Designing an antibody Fv against a heavy-metal-associated domain

The target is a heavy-metal-associated domain-containing protein from Verrucomicrobium: MKRFAQSLSLLLAAASLPLLGADPVAKGTEYTATVSGIVCASCKAHVTEALKKLPGVTAVEVTKGAEANTQKVTFAASTDTLTKQDAVNALGESASQYQILSLDKTAK

The starting Fv, numbered sequentially along each chain (H: heavy, L: light; target residues take no prefix), is: VH: QVQLQQSGTELMRPGASVKISCKAFGYTFTDYAMNWMKQRPGQGLDWIGYILTNDGRTTNNRKFKGKATLTVDRSSSTAYMELSSLTSEDSAVYYCARFDQDDFSFDYWGQGTLVTVSA VL: DIVLTQSPTYLAVSLGQRATISCRASESLLYQDDNYLHWYQQKPGQPPKLLIYRATNLESGIPARFSGSGSRTDFTLTINPVETDDVATYYCQQSYELPSTFGSGTKLEIK

Here is the predicted structure of the unmutated complex.
């Protein structure tokens, strides 16, 4: 859908962070979640804002999922160790409505 | 051809319960959430809630909390809505409608089921 | 809850003329360049039928004389030209937030 232009542009904007450290600010690690319960526009916004609490996440894209009654939620994070439980924890109380069925690193 | 076929007219007494069916044809039932709407004569439409047909999770409008219970039977591609503790306020036509996950619209509707509750 | 206010409640239009139906939302329905406002036609004794999705998109199989416009809180359904088959009640519906809500309807008649 719109994943290529939006995701890449927003991820590159995050690389401009003036962080002190030995390593350059890395291009974020891209993740794809399969989520159920996103049935309204504000539902997308709630999931988006919740996932932006994860390390380095500044943009979240919600598109049609490959599985029935799901959405594909794509974002980049500043760490490559995120787990499904981390995403569930970011949703907080909303995890009862928005179930994260899987979280995987996106193949390049 | 996508079609949603609902059960027939129900003539009910106050205090009873009724279960309305909505059988899906022409598509994979578990690919689309099923929604339910209420329309009283000469009035607009109220959204009752939806059921995710793949796993049975539901979300109901709070106006219908304790009134409507949504279920599915995946083996028969049929959605159900049960209305409990019927009153004259429940007299209406009830529709099932398929949810389009891309556009968030209701792209196909059942023909409607008239429920009449008479004292 | 988002209230959808339709106007007019009743609309009489001559055959071949333009009908314009308004839907105003109590909150913006715009999210990421899409407005989650839909239009349905309901003829007596029939279920609603989807005409327009996300404010401006014509549903497959619907005649091109139906069109939708507007954004955020102000939306319009236009029927041009009006034909006898268009005698019906028209509803707007939002899927921006739960609960999903409908407008109170506009009944179109031929005068």
């Amino acid at each position: 859908m719109k994943r290529f232009a939006q995701s890449l542009s927003l991820l590159l904007a995050a690389a401009s962070l003036p962080l002190l450290g030995a390593d350059p600010v890395a291009k974020g690690t891209e993740y794809t979640a399969t989520v159920s319960g996103i049935v309204c526009a504000s539902c997308k916004a709630h999931v988006t804002e919740a996932l932006k609490k994860l390390p380095g996440v500044t943009a979240v894209e919600v598109t049609k999922g490959a599985e029935a009654n799901t959405q594909k939620v794509t974002f980049a994070a500043s760490t490559d160790t995120l787990t499904k439980q981390d995403a569930v924890n970011a949703l907080g109380e909303s995890a009862s409505q928005y179930q994260i069925l899987s979280l995987d690193k996106t193949a390049k | 051809q996508v079609q949603l076929q609902q059960s027939g007219t129900e003539l009910m007494r106050p205090g009873a319960s009724v279960k309305i069916s909505c059988k899906a044809f022409g598509y994979t039932f578990t690919d689309y959430a099923m929604n339910w709407m209420k329309q009283r004569p000469g009035q607009g439409l109220d959204w009752i809630g939806y059921i995710l047909t793949n796993d049975g999770r539901t979300t109901n409008n709070r106006k219908f909390k304790g009134k409507a219970t949504l279920t599915v039977d995946r083996s028969s591609s049929t959605a159900y809505m049960e209305l409990s503790s019927l009153t004259s306020e429940d007299s209406a036509v009830y529709y099932c409608a398929r949810f389009d996950q891309d556009d968030f619209s209701f792209d196909y509707w059942g023909q409607g089921t008239l429920v009449t509750v008479s004292a | 809850d988002i209230v959808l206010t339709q106007s007019p409640t009743y609309l009489a239009v001559s055959l071949g003329q333009r009908a314009t139906i308004s839907c105003r939302a109590s909150e913006s329905l715009l999210y990421q360049d899409d407005n989650y406002l839909h239009w349905y036609q309901q003829k007596p004794g029939q279920p609603p039928k989807l005409l327009i999705y996300r404010a401006t998109n014509l549903e497959s199989g619907i005649p091109a004389r139906f069109s939708g416009s507007g954004s955020r809180t102000d939306f319009t359904l236009t029927i041009n030209p009006v034909e006898t088959d268009d005698v019906a009640t028209y509803y707007c519906q939002q899927s921006y937030e739960l609960p999903s809500t409908f407008g109170s309807g506009t009944k179109l008649e031929i005068k």

All structures and effects here are computed predictions, unconfirmed by experiment.

What do H:F99W, H:D102E, L:Y31R and L:S95T do together? H:F99 rests on V39, H:D102 forms a salt bridge with K64, L:Y31 covers helix residues A41, K44 and A45, and L:S95 shares a backbone hydrogen bond with A41.

Result: A large predicted loss, so the starting design remains the reference, the best design so far. The salt bridge and the packing of L:31 on K44 disappear, and either may contribute.

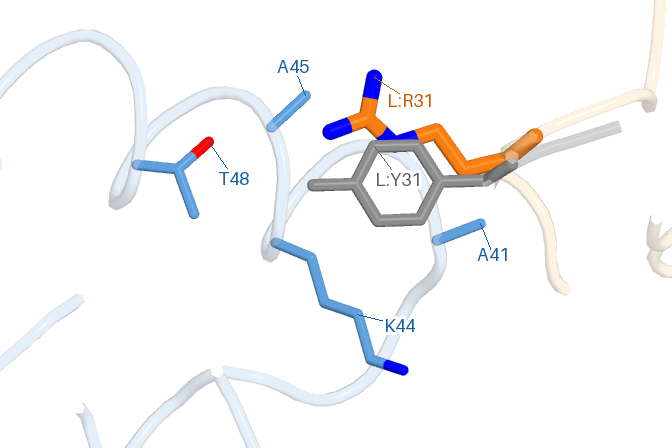
L:Y31R beside A41, K44 and A45, with the old side chain gray, the new one orange and target residues blue. These views use one predicted model apiece and draw its polar contacts as dashes; the discussion ignores those that don't recur across predictions.

What about H:L52F, where the CDR-H2 leucine only grazes loop residues G37 and N69?

Result: This variant is a better predicted binder and becomes the reference. Phenylalanine lies against G37, V39 and N69, its broad ring probably filling space beside the glycine that leucine leaves open.

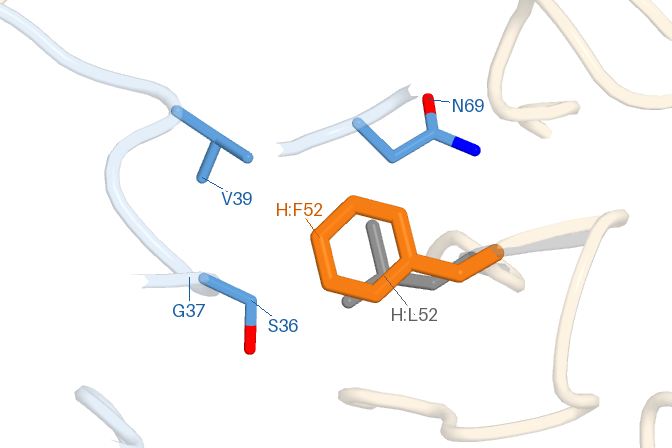
H:L52F beside G37, V39 and N69.

How do H:R57D, H:F104K, L:Y96L and L:E97S fare? H:R57 hydrogen-bonds to S36 and Q99, H:F104 covers V39, C40 and K44, L:Y96 holds A41 and S42, and L:E97 skims C40 and S42.

Result: The calculation strongly disfavors them. The variant cannot be placed reliably, so contacts offer no explanation.

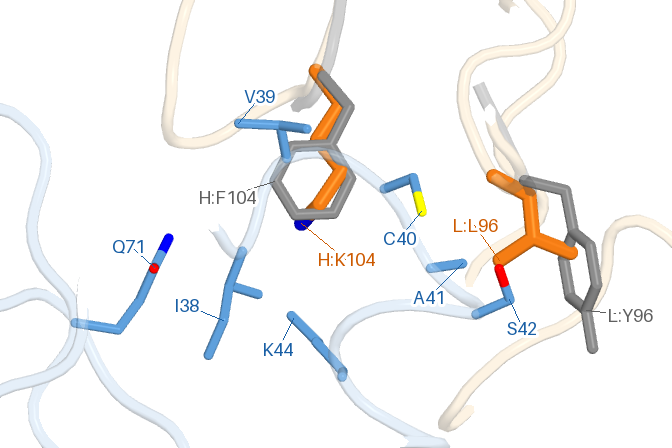
H:F104K and L:Y96L overlaid on the reference pose, near V39, C40, A41 and S42.

What follows from H:D31E, H:Q101K, H:D102S and L:L98Q? H:D31 touches A68, H:Q101 in CDR-H3 hydrogen-bonds to the N69 and T70 backbone, H:D102 now only brushes K64, and L:L98 meets V39.

Result: A predicted gain, and all four mutations enter the reference. H:K101 lies along K64 and bonds to the backbone of G65, E67 and T70, while its own backbone bonds to Q71. L:Q98 bonds to Q97. Lysine's ammonium group plausibly suits the loop's carbonyl oxygens, though this variant does not isolate it.

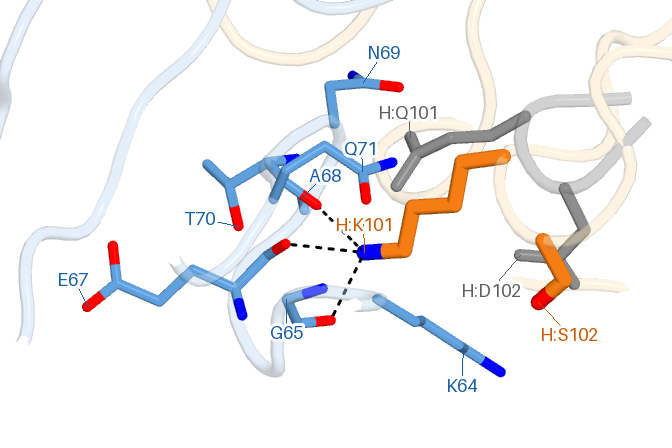
H:Q101K and H:D102S beside K64, G65, E67 and T70.

What does L:Y31R do alone, replacing the CDR-L1 ring over A41, K44 and A45?

Result: It is a much poorer predicted binder. Arginine engages only A41, and H:K101 loses two loop bonds. This helix face seems to prefer a flat, neutral ring to another positive charge near K44.

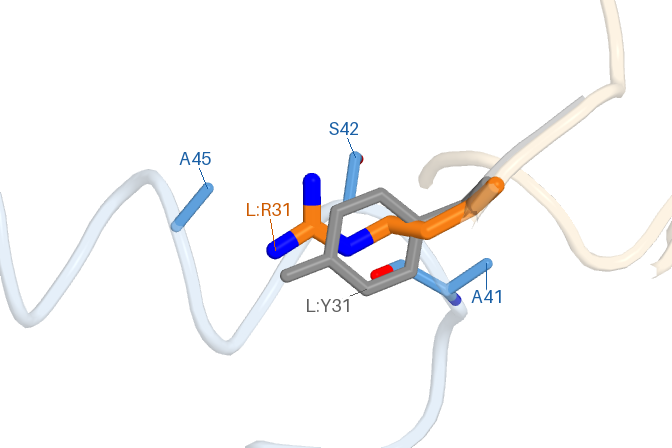
L:Y31R near A41, S42 and A45, with the reference binder overlaid on the new pose.

How about H:K101R, H:S102T, L:Y96S and L:Q98H? The current residues respectively bond to the G65–T70 loop, brush K64, cover A41 and S42, and bond to Q97.

Result: The set is predicted to destabilize the complex. Arginine keeps the loop bonds but brings its charge close to K64. L:S96 retains backbone bonds without the ring's packing, and the Q97 bond goes. Any of these could matter.

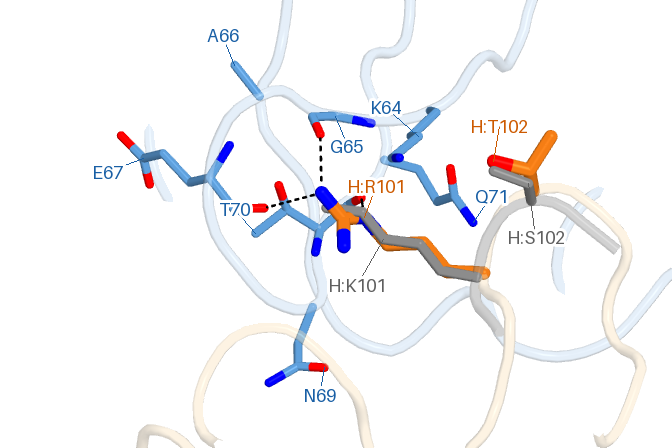
H:K101R and H:S102T beside K64, G65, E67 and T70.

What happens with L:S95W, at a CDR-L3 position that holds A41 through its backbone?

Result: A predicted loss. Tryptophan keeps that bond and adds contact with V39 and C40, but L:Q98 lets go of Q97. The bulky indole may disturb its neighbor.

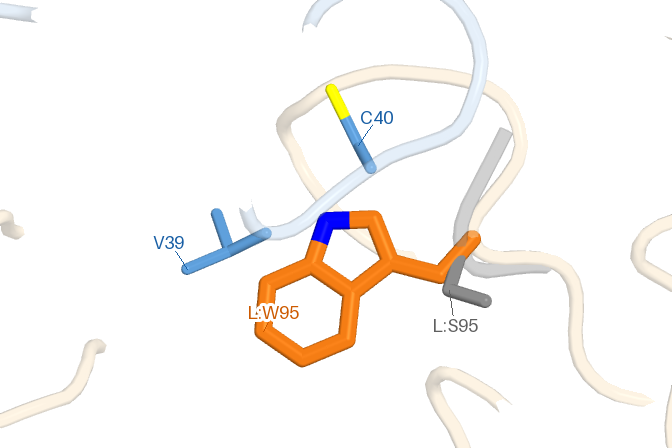
L:S95W beside V39 and C40.

Where do H:A33N, H:S102D and H:F104D lead? The H:A33 backbone bonds to N69, H:S102 grazes K64, and H:F104 sits on V39, C40 and K44.

Result: The variant is strongly disfavored by the calculation. The binder shifts, H:D104 finds no lasting partner, H:N33 lacks the N69 bond, and H:F99 leaves V39. A carboxylate probably suits the nonpolar V39–C40 patch poorly.

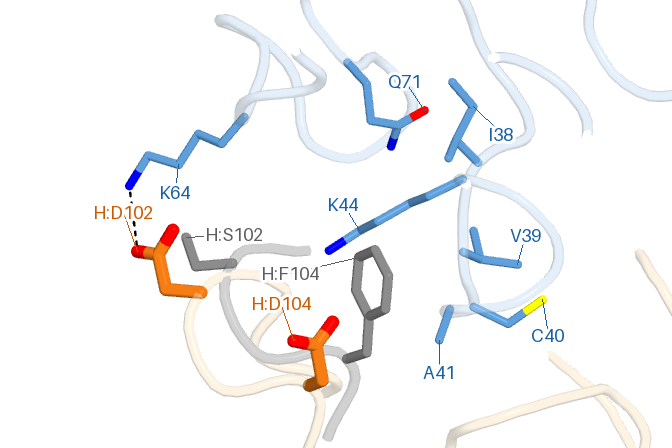
H:F104D and H:S102D near V39, C40, K44 and K64.

What comes of H:D55T, L:Q32E and L:S100T, at positions with no persistent target contact?

Result: The calculation favors this variant, which becomes the reference. The new residues also stay clear of the target, while H:R57 trades its S36 bond for one to the S96 backbone. The contacts do not clearly explain the gain.

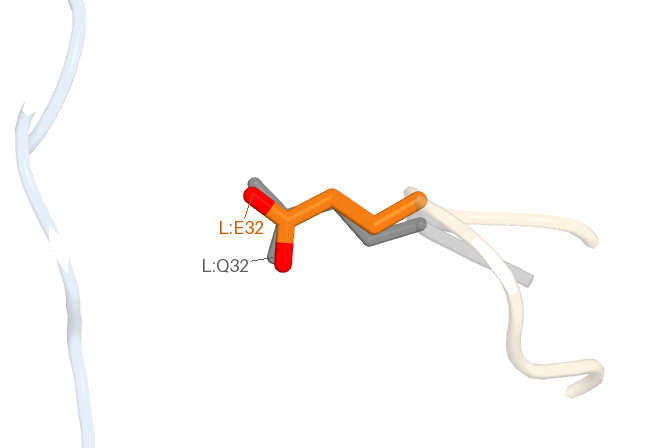
L:Q32E, with no target residue near enough to show.

How does the complex respond to H:F52S, H:K101D and H:F104I? Both phenylalanines touch V39 and nearby residues, and the lysine bonds to the G65–T70 loop.

Result: A large predicted loss, with the binder displaced. H:D101 forms a salt bridge with K64, H:S52 bonds to the A68 backbone, and H:I104 reaches only C40. The new polar contacts apparently cannot replace the aromatic packing and lysine's bonds.

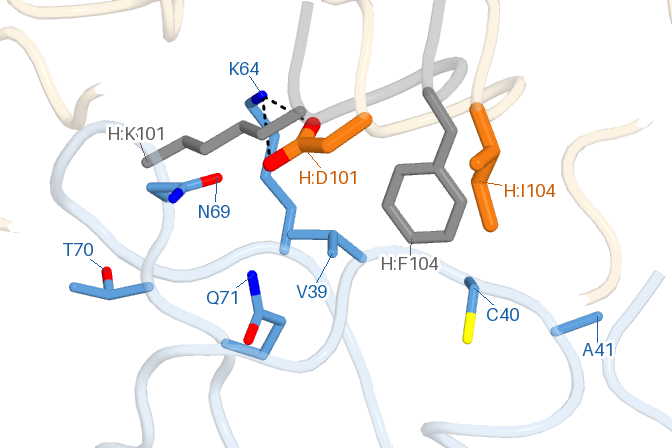
H:K101D and H:F104I near V39, C40 and K64.

What about H:A33V, H:F52Y, L:Y31H and L:Q98H? H:A33 bonds to N69, H:F52 covers G37, V39 and N69, L:Y31 lies on the helix, and L:Q98 meets V39, C40 and Q97.

Result: This is a far poorer predicted binder, with no dependable placement. Crowding near N69 is conceivable, but the cause stays unresolved.

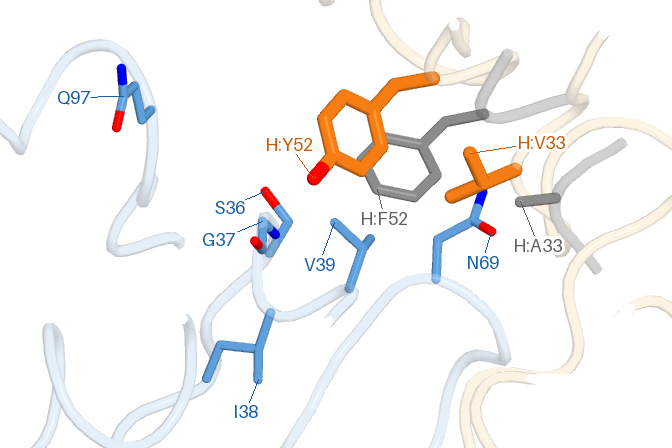
H:F52Y and H:A33V near G37, V39 and N69.

What is the effect of H:T30V, H:Y50Q, L:S95Y and L:Y96F? H:Y50 touches V39, while backbone bonds link H:T30 to N69, L:S95 to A41, and L:Y96 to A41 and S42.

Result: Predicted binding is about the same, and the reference stays. The backbone bonds survive, which may explain the tolerance. H:Q50 largely withdraws from V39, while L:Y95 gains C40 and L:F96 rests on S42, so effects may also cancel.

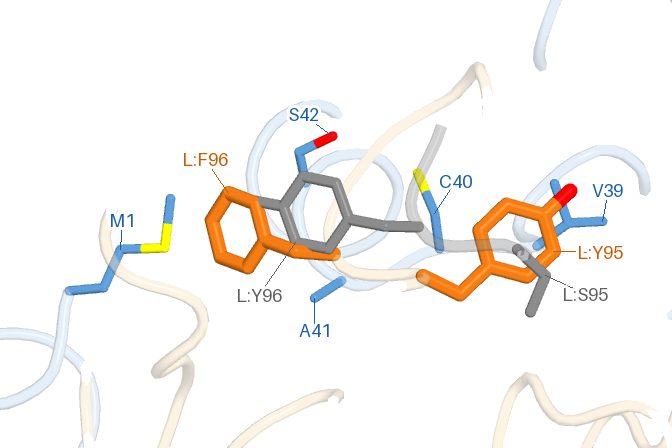
L:Y96F and L:S95Y beside C40, A41 and S42.

How do H:E31D, H:F99L, H:K101Q and H:S102D compare? The current residues respectively touch A68, rest on V39, bond to the G65–T70 loop and skim K64.

Result: They are predicted to destabilize the complex greatly. Leucine still meets V39, but glutamine makes none of lysine's bonds, H:D31 loosens from A68, and L:Y36 loses a bond to K44. The missing lysine is a likely contributor.

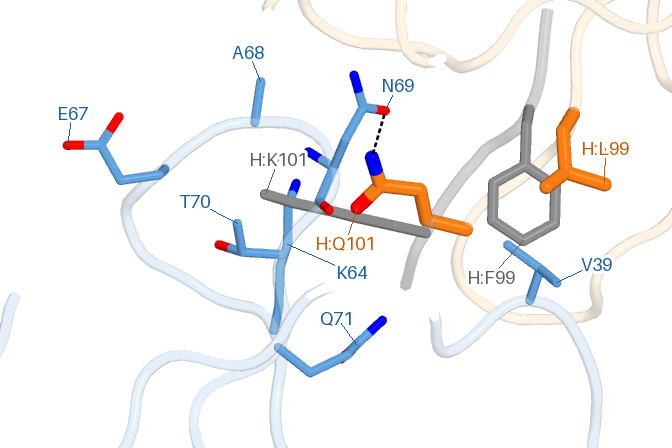
H:K101Q and H:F99L near V39, K64, E67 and T70.

What happens with H:T30F, H:T53I, L:Y31F and L:Y96F? H:T30 bonds to N69, H:T53 grazes it, and both tyrosines lie against the helix around A41.

Result: Essentially no predicted change, so the reference stands. Both light-chain phenylalanines preserve the helix packing, suggesting that the rings matter more than the hydroxyls. H:F30 touches A68, and the H:E31 and H:Y32 backbones take over its bonding to N69.

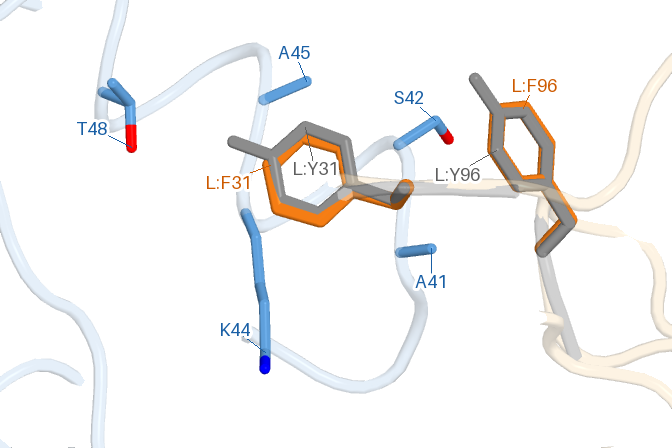
L:Y96F and L:Y31F beside A41, S42, K44 and A45.

What does H:K101S do, where lysine lies along K64 and bonds to G65, E67, T70 and Q71?

Result: The variant is a poorer predicted binder. Serine merely brushes K64 and Q71, and H:T30 loses its N69 bond. Alongside the glutamine and aspartate variants, this suggests the loop rewards both reach and positive charge.

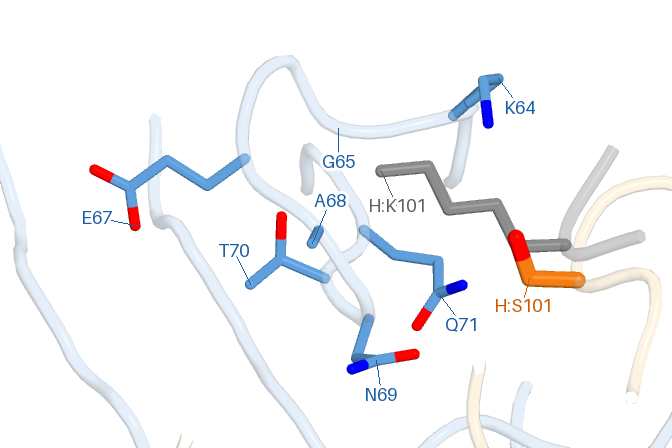
H:K101S beside K64, G65, E67, T70 and Q71.

How does H:R57Q fare, given that the arginine bonds to the S96 backbone and leans on Q99?

Result: The calculation finds little difference, and the reference is kept. Glutamine loses the bond and hardly reaches Q99, so these contacts probably add little.

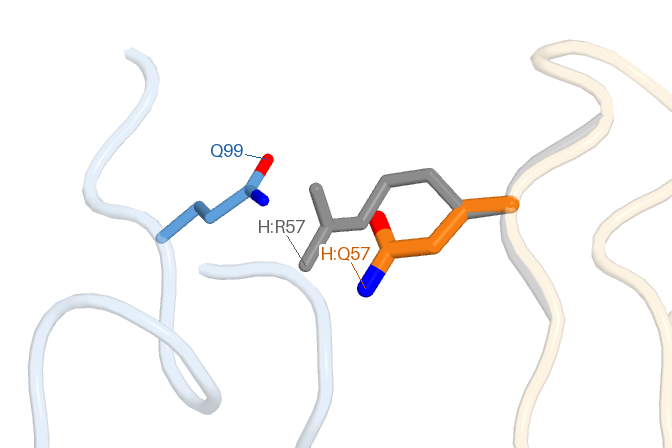
H:R57Q near Q99, with the reference binder overlaid on the new pose.

What about L:E97S, where the glutamate only skims C40 and S42?

Result: Predicted binding is roughly unchanged, and the mutation is not kept. Serine makes the same faint contacts, so the charge appears dispensable.

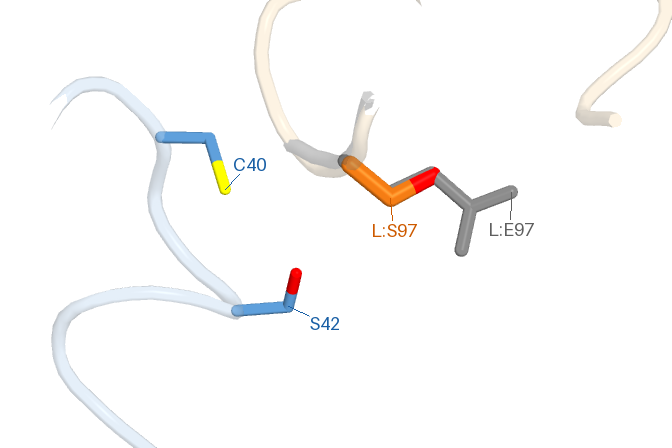
L:E97S beside C40 and S42.

The best design, a far better predicted binder than the start, carries H:D31E, H:L52F, H:D55T, H:Q101K, H:D102S, L:Q32E, L:L98Q and L:S100T: VH: QVQLQQSGTELMRPGASVKISCKAFGYTFTEYAMNWMKQRPGQGLDWIGYIFTNTGRTTNNRKFKGKATLTVDRSSSTAYMELSSLTSEDSAVYYCARFDKSDFSFDYWGQGTLVTVSA VL: DIVLTQSPTYLAVSLGQRATISCRASESLLYEDDNYLHWYQQKPGQPPKLLIYRATNLESGIPARFSGSGSRTDFTLTINPVETDDVATYYCQQSYEQPTTFGSGTKLEIK

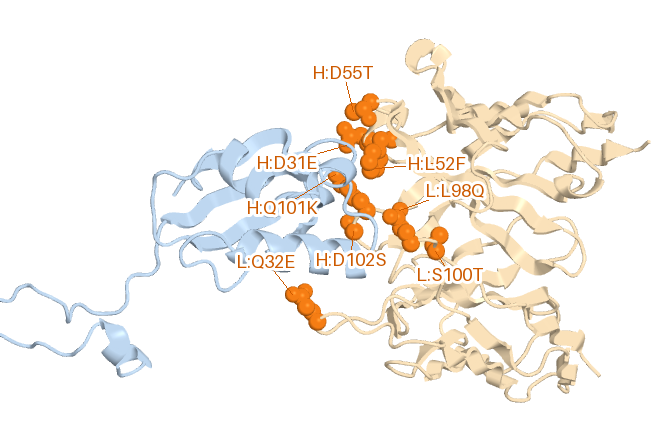
The final complex, with the target pale blue, the binder pale orange and side chains that differ from the start as orange spheres.

The predictions favor aromatic cover for the target's G37–C40 loop and the helix after it. The clearest evidence supports phenylalanine at H:52 and a ring at L:31, either tyrosine or apparently phenylalanine. H:F104 also looks important, although it changes only alongside other positions. For the G65–T70 loop, the predictions favor lysine at H:101, long enough to donate hydrogen bonds to the backbone.

The modelled interface also rests on backbone bonds from CDR-H1 to N69 and from L:95 and L:96 to the helix, with a ring at L:96 and glutamine at L:98 reaching Q97. H:57 and L:97 appear more forgiving. The calculation disfavors arginine at L:31, serine at H:101 and tryptophan at L:95, as well as combinations that put a charge at H:104, facing V39 and C40.